How does a small protein grip a surface where greasy side chains sit among charges of both signs? Our target, an archease domain-containing protein, poses that problem. A helical stretch offers methionine, alanine and phenylalanine beside glutamates and arginines, while neighbouring strands and loops add further charges and exposed backbone. A binder has to cover the nonpolar parts without stranding the polar ones.

Here is the target: MGTIELLDHTADVGLQVHGRDLDDLFRTCAQGLMDYVVANRHEVRTEVVESVSLRADSPEELLMAWLSELIFRVETRQRVYAMFQVQVAEHGKSLTAELLGEPIDPHRHLLDHEVKAVTRHDFQLSRTDQGWTARFILDI

And here is our starting nanobody: EVQLVESGGGLVQAGESLRLSCAASGSSSRILRWGWYRQPPGKQREGVAAITEFGIELYAESVKGRFAISKANAKNTVYLQMNSLRPEDTAVYYCKVIQSGNKYWGQGTQVTVSS

Predicted starting complex, target first:
């Protein structure tokens, strides 16, 4: 089970995320990003399923691509997601995922913040004794 | 403030190509993301493509495989190569820039694809 810690930052939002393996880490990062976008994520319905397939040269680049893809989809498709099914393969160079959510409904969704980008500053992905940890900053 | 100037639009026939460009000026702050958006006649503006400061390219499903976004950091410019154009690609195309908590939009360039 991954865990999320919000880091105190005056102009941006920092997240520190732990996962037991890369699947858990990437899923937990997506959950953390979406919790910031829609405060009542647990009330988002799973009416629509979207598929994602990404490749990168490293686990760090793959995570950047994953977060960037999610930000892009929220903005351009006007959707929010309740659940993420994520599989990371090829030693962190390949990702397949299913995004389960619905179109934004301002009457039901508590839209807290617009997340515009993930920044390069303080972006880290590291292996630990108990799994993996990621640290990144979201531009709001 | 950032000023954005789009160029490269025009009238083309279906199957042809166009290359749009968008030059940014006015601020030395780092650009976190470049984007192309379009507004088809009578419809809401929709996302087309984006490129991040890491070079990650993002595409709407309707343009994957046909459009390619790129940037030239030395020129502070983003490009959209639009191949195999279709009448449904007809729209005003807008450049967007994300810079440290701010969004900036260009004034748009018209692309018209006739059958």
């Amino acid at each position: 089970m991954g865990t999320i810690e919000l880091l105190d930052h005056t102009a941006d939002v920092g997240l520190q995320v732990h996962g037991r393996d890369l699947d858990d880490l990437f899923r937990t990062c997506a959950q953390g990003l979406m919790d910031y976008v829609v405060a009542n994520r647990h009330e988002v319905r799973t009416e629509v399923v979207e598929s994602v397939s990404l490749r990168a040269d490293s686990p760090e680049e793959l995570l950047m691509a994953w977060l960037s893809e999610l930000i892009f989809r929220v903005e351009t498709r006007q959707r929010v997601y309740a659940m993420f099914q994520v599989q990371v393969a090829e030693h962190g160079k390949s990702l397949t995922a299913e995004l389960l959510g619905e179109p934004i409904d301002p009457h039901r969704h508590l839209l807290d913040h617009e997340v515009k980008a993930v920044t390069r500053h303080d972006f880290q992905l590291s292996r630990t004794d108990q799994g993996w940890t990621a640290r990144f900053i979201l531009d709001i | 403030e950032v000023q954005l100037v789009e160029s490269g639009g025009g009238l083309v026939q279906a199957g042809e190509s166009l290359r749009l460009s968008c030059a940014a000026s006015g601020s030395s702050s780092r650009i976190l993301r470049w984007g192309w958006y379009r507004q088809p006649p009578g419809k809401q503006r929709e996302g087309v493509a984006a490129i991040t400061e890491f070079g990650i390219e993002l595409y709407a499903e309707s343009v994957k495989g046909r459009f390619a976004i790129s940037k030239a950091n030395a020129k502070n410019t983003v490009y959209l190569q639009m191949n195999s154009l279709r009448p449904e690609d007809t729209a005003v195309y807008y450049c967007k820039v994300i810079q440290s908590g701010n969004k900036y939009w260009g004034q748009g360039t018209q692309v018209t694809v006739s059958s």

Residues are numbered sequentially along each chain, rather than by an antibody scheme. Every structure and outcome we discuss is predicted, not measured, so real binding may differ. Each candidate is compared with the parent sequence, meaning the best design so far.

## Candidate 1: CDR1 and CDR3

We begin with L32F+I98D, which is expected to reduce affinity. In the parent sequence, binder Leu32 rests against target Asp139, and binder Ile98 against target Lys116. An aspartate might seem a natural partner for that lysine, but it gives up a nonpolar surface. The candidate has no reliable placement on the target, and we cannot separate the two swaps.

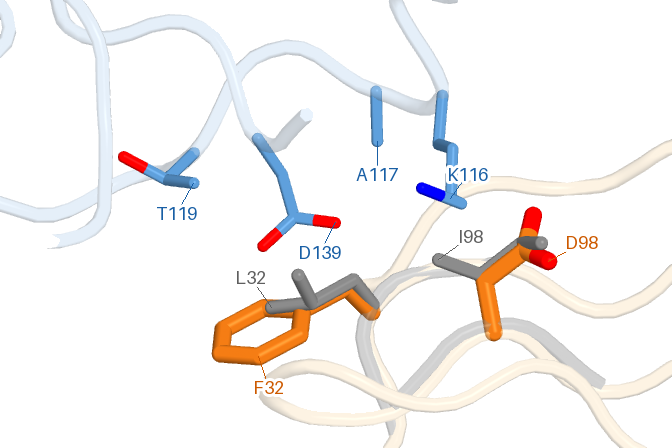
L32F+I98D laid onto the parent's pose near target Lys116 and Asp139, with old side chains gray, new ones orange and target residues blue. These views use one predicted model apiece and draw its polar contacts as dashes; the text follows the consensus of the predictions, so the two can differ.

## Candidate 2: two positions in CDR2

With E53D+I56Y, computed binding goes up sharply. Binder Glu53 hydrogen-bonds to the backbone of target Arg120, whereas the shorter aspartate makes no lasting contact. Binder Ile56 lies against target Met64 and Ala65; tyrosine keeps Ala65 and adds a hydrogen bond to target Glu69. Elsewhere, binder Gly101 gains a backbone hydrogen bond to target Lys116, while binder Phe54 leaves target Thr119.

A ring with a polar tip plausibly suits this mixed patch, though the swaps are not tested apart. Both enter the parent sequence.

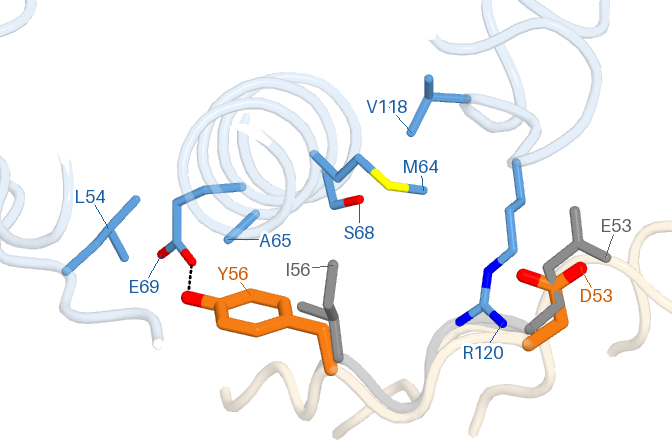
E53D+I56Y, with target Met64, Ala65, Glu69 and Arg120.

## Candidate 3: position 58

L58A leaves the modelled interface essentially unchanged in quality. Binder Leu58 spans target Ser68, Glu69 and Phe72, and alanine reaches only Phe72. Meanwhile, binder Tyr56 picks up target Leu54, perhaps compensating for the loss. We keep leucine.

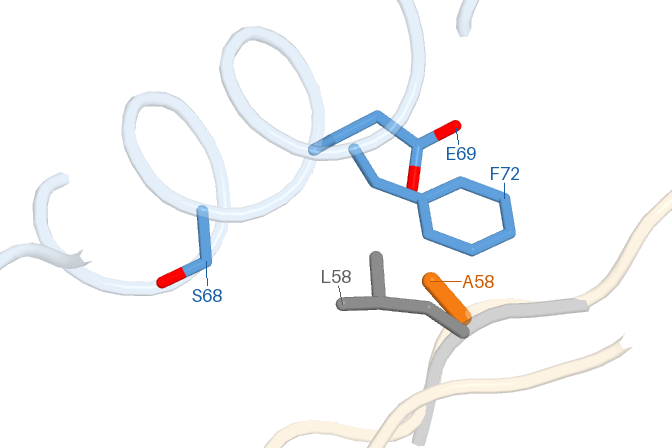
L58A beside target Ser68, Glu69 and Phe72.

## Candidate 4: aromatic rings in CDR3

I98F+S100F is expected to reduce affinity substantially. Binder Phe98 lies against target Lys116, just as isoleucine does. Binder Ser100 only grazes target Asp139, and phenylalanine does little more, brushing Asp12 as well. A salt bridge appears between binder Glu61 and target Arg77, but binder Gly101 loses its backbone bond to Lys116. The extra bulk may displace the loop, and neither swap is kept.

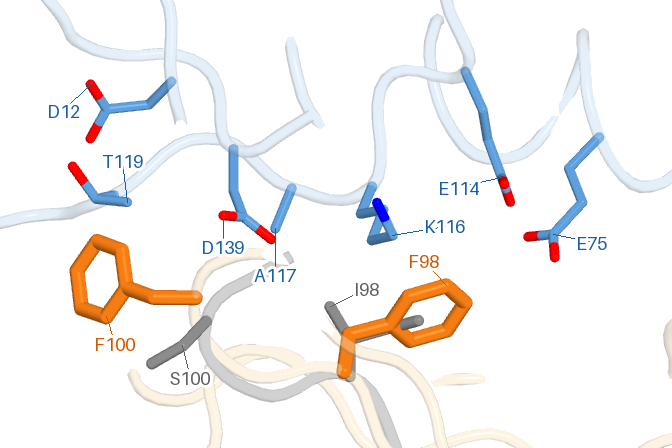
I98F+S100F near target Asp12, Lys116 and Asp139.

## Candidate 5: positions 32 and 56

The modelled interface deteriorates badly with L32I+Y56M, and no dependable pose emerges. In the current parent, binder Leu32 covers target Ala117, Thr119 and Asp139; isoleucine branches closer to the backbone and may fit differently. Methionine at binder position 56 lacks the hydroxyl that tyrosine offers target Glu69. Either swap could be responsible.

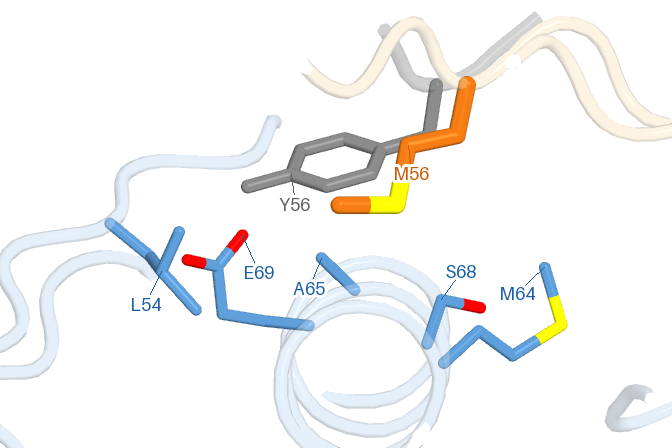
Y56M among target Leu54, Ala65 and Glu69.

## Candidate 6: positions 56 and 98

Next comes Y56I+I98L, and computed binding goes down steeply. Returning binder position 56 to isoleucine removes the group that bonds to target Glu69, while leucine reshapes the binder side chain lying against target Lys116. The candidate's placement is too uncertain to read new contacts, so the lost hydrogen bond is only a suspect.

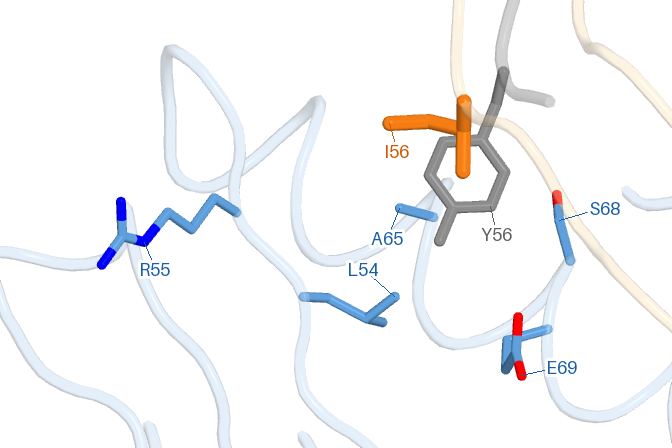
Y56I beside target Ala65, Ser68 and Glu69.

## Candidate 7: position 54

F54Y, a single swap, is expected to reduce affinity greatly. Binder Phe54 nestles against target Met64, Val118 and Arg120, and with tyrosine the model finds no convincing arrangement. The only difference is a hydroxyl. We can infer that this spot lacks either room or a hydrogen-bonding partner for it.

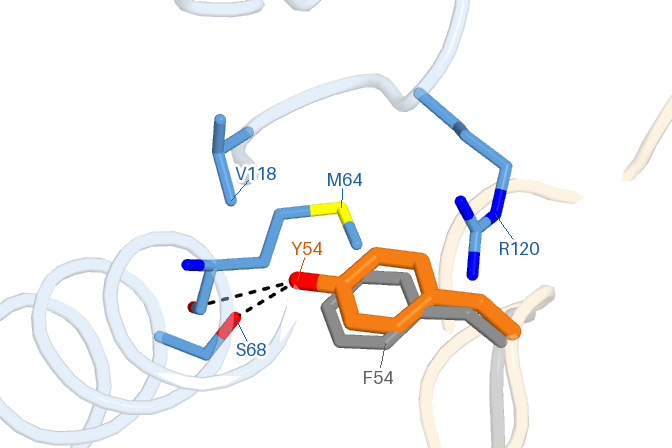
F54Y with target Met64, Val118 and Arg120.

## Candidate 8: two small residues

For A50F+G101K, computed binding falls a long way. Binder Ala50 sits against target Phe72, and binder Gly101 uses its backbone to hydrogen-bond with target Lys116 and Asp139. Both positions approach the target closely, so large side chains may simply not fit, even a lysine that could pair with Asp139. Without a trustworthy pose, that remains a guess.

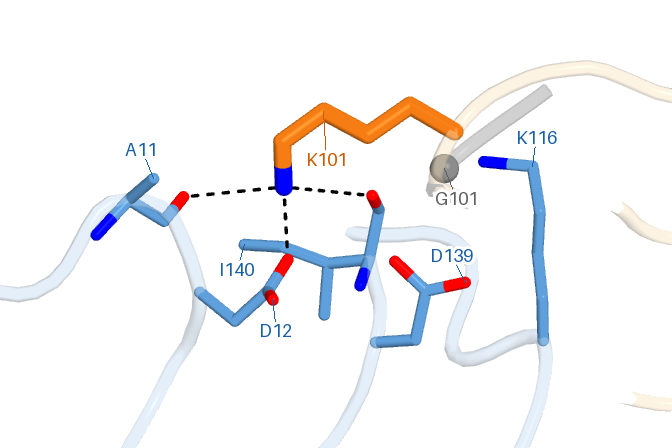
G101K near target Lys116, Asp139 and Ile140.

## Candidate 9: positions 32 and 54

L32F+F54L makes the modelled interface deteriorate severely. The binder gains a ring where Leu32 meets target Ala117, Thr119 and Asp139, and loses one where Phe54 meets target Met64, Val118 and Arg120. No clear binding geometry remains. Both positions stay hydrophobic, which suggests that shape matters at one or both.

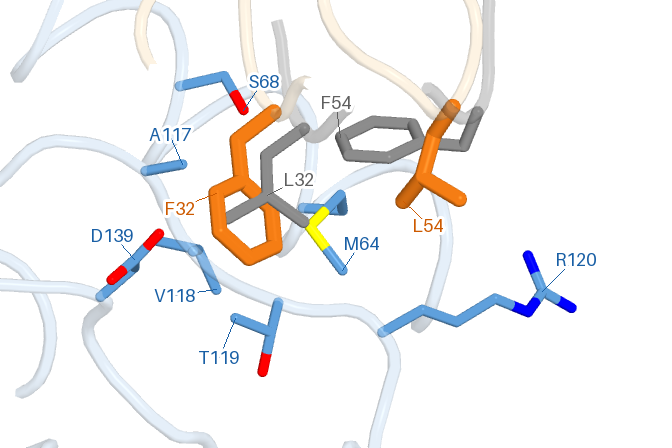
L32F+F54L, with target Met64, Val118, Thr119 and Asp139.

## Candidate 10: positions 56 and 58

A large drop in computed binding follows Y56I+L58S, again without a settled pose. The binder gives up the tyrosine that bonds to target Glu69 and puts a small polar residue beside target Phe72. Since alanine is tolerated at binder position 58, smallness alone is an unlikely cause. The missing tyrosine or serine's polarity is more plausible.

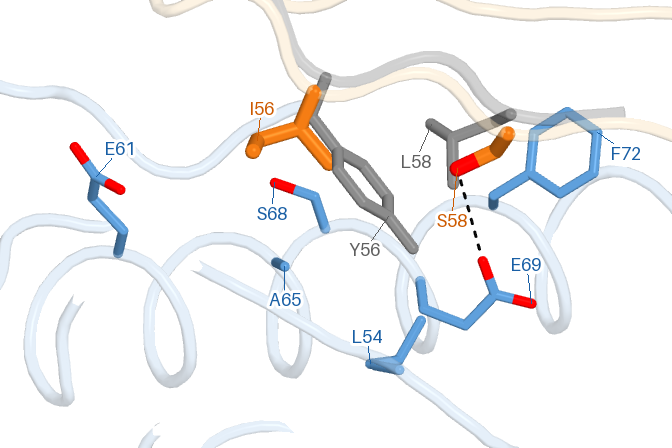
Y56I+L58S along target Ala65, Ser68, Glu69 and Phe72.

## Candidate 11: positions 50 and 58

A50G+L58I is expected to reduce affinity considerably. Without its methyl group, binder position 50 scarcely reaches target Phe72. Binder Ile58 keeps target Ser68 and Phe72 but drops Glu69. Binder Tyr56 gains target Leu54, and binder Glu61 pairs with target Arg77, yet these additions do not rescue the candidate. Poorer coverage of Phe72 may be the cost, although isoleucine's branching could also matter.

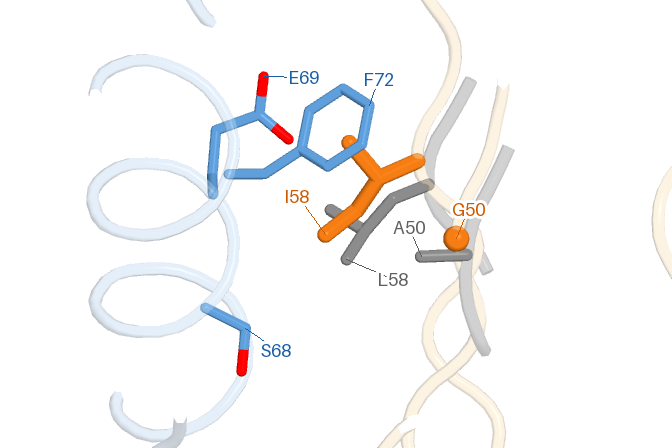
A50G+L58I facing target Ser68, Glu69 and Phe72.

## Candidate 12: position 58

With L58M, the modelled interface improves. Methionine retains leucine's contacts with target Ser68 and Phe72 and releases Glu69. Binder Tyr56 reaches target Leu54, and binder Glu61 forms a salt bridge with target Arg77.

Those same changes appear in the previous candidate, so the contacts alone do not explain the gain. Perhaps a flexible, unbranched chain settles more comfortably against Phe72. Methionine joins the parent sequence.

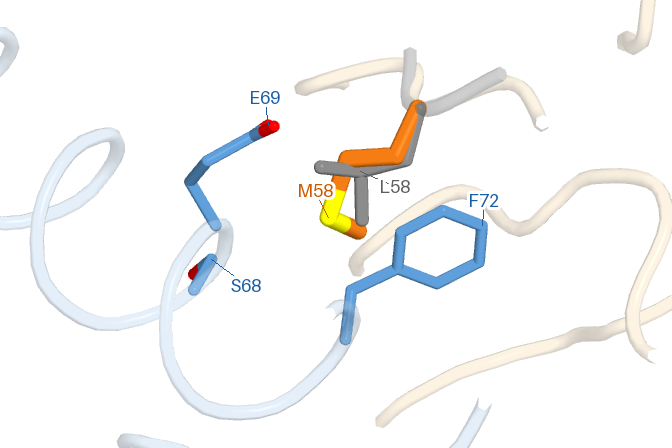
L58M against target Ser68, Glu69 and Phe72.

## Candidate 13: positions 32 and 59

Computed binding goes down with L32R+Y59V. Binder Arg32 makes a salt bridge with target Asp139 and still touches Thr119, but loses leucine's contact with Ala117. Binder position 59 only skims target Phe72, as either tyrosine or valine. Binder Tyr56 also slips off target Ser68, while binder Lys64 moves away from the like charge of target Arg73.

The electrostatics look better, so lost packing may outweigh them, or the binder may need Tyr59 for its own structure. The parent stands.

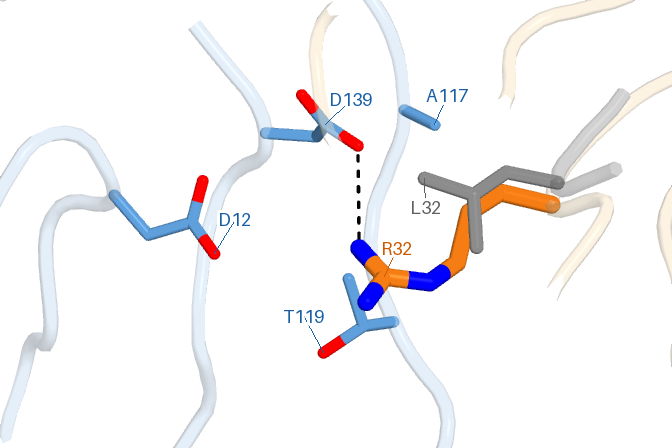
L32R near target Ala117, Thr119 and Asp139.

## Candidate 14: two positive charges

R33Q+K103Y is expected to enhance affinity. Binder Arg33 makes a salt bridge with target Glu75 and a hydrogen bond to the backbone of target Lys116; glutamine gives up both and merely brushes target Ala117. At binder position 103, tyrosine trades lysine's salt bridge with target Glu114 for a hydrogen bond, while still lying against Glu114 and Lys116. Binder Ile98 gains Ala117, and binder Tyr56 loses target Ser68.

Removing two positive charges near Lys116 may ease repulsion, and binder Lys96 remains to pair with Glu75. We cannot credit either swap alone, and both are carried forward.

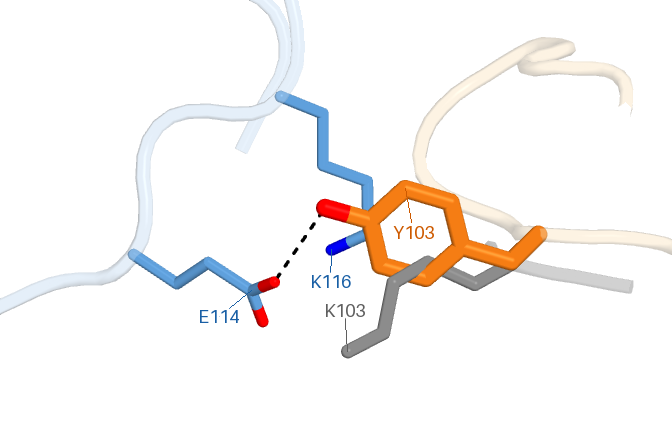
K103Y alongside target Glu114 and Lys116.

## Candidate 15: positions 56 and 58

Under Y56I+M58Y, the modelled interface deteriorates drastically. Binder Tyr56 in the parent touches target Leu54, Ala65 and Glu69 and hydrogen-bonds to Glu69, while binder Met58 covers target Ser68 and Phe72. Moving the tyrosine two places along leaves no credible pose. Apparently it cannot do the same job from there, or it crowds its new surroundings.

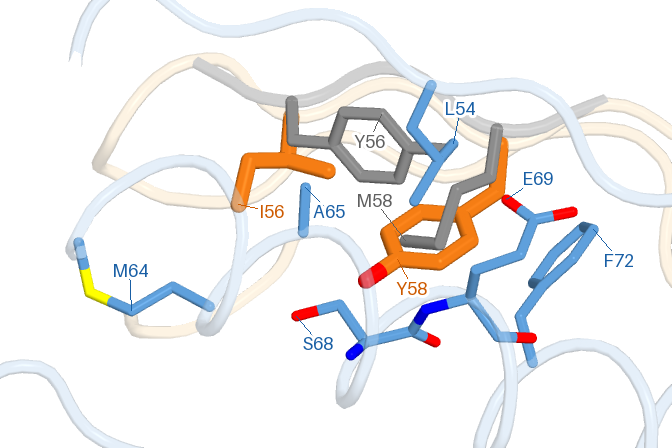
Y56I+M58Y laid onto the parent's pose, near target Leu54, Ala65, Glu69 and Phe72.

## What this target wants

The best design is candidate 14, carrying R33Q+E53D+I56Y+L58M+K103Y. Its interface is confidently modelled, and its computed binding is far above the starting nanobody's.

Its sequence is: EVQLVESGGGLVQAGESLRLSCAASGSSSRILQWGWYRQPPGKQREGVAAITDFGYEMYAESVKGRFAISKANAKNTVYLQMNSLRPEDTAVYYCKVIQSGNYYWGQGTQVTVSS

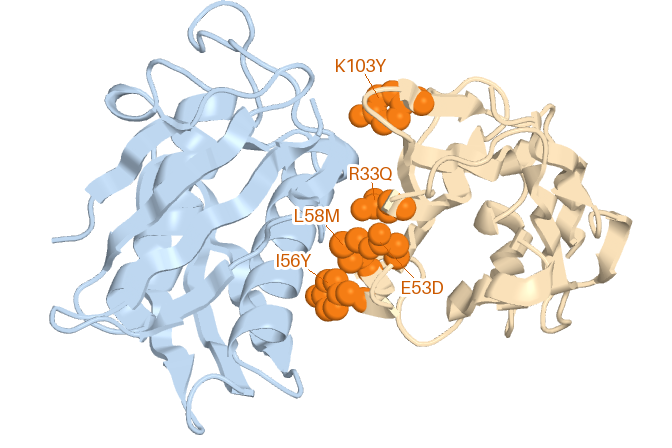
The whole final complex, with the target pale blue, the binder pale orange and side chains that differ from the start as orange spheres.

Along the target's helical face, the predictions favor closely fitted packing: binder Phe54 on target Met64, and binder Ala50 and the flexible Met58 on target Phe72. They favor tyrosine at binder position 56, covering target Leu54 and Ala65 while bonding to Glu69. Every candidate that removes it fares much worse, though always alongside another swap.

Across the strands and loops, they favor aliphatic binder residues, Leu32 on target Thr119 and Asp139 and Ile98 on target Lys116 and Ala117. Binder Gly101 supplies backbone hydrogen bonds, and binder Tyr103 offers a ring and hydroxyl to target Glu114. Binder Tyr37 and Lys96 satisfy target Glu75, while binder Glu61 pairs with target Arg77.

The clearest thing to avoid is a hydroxyl on binder Phe54. Paired swaps also argue against rings at binder positions 32, 50, 58, 98 and 100, and against changing Gly101 or shrinking Ala50. An extra salt bridge is no guarantee of improvement here: the predictions favor side chains that fit snugly and bring a polar group only where the target has a partner for it.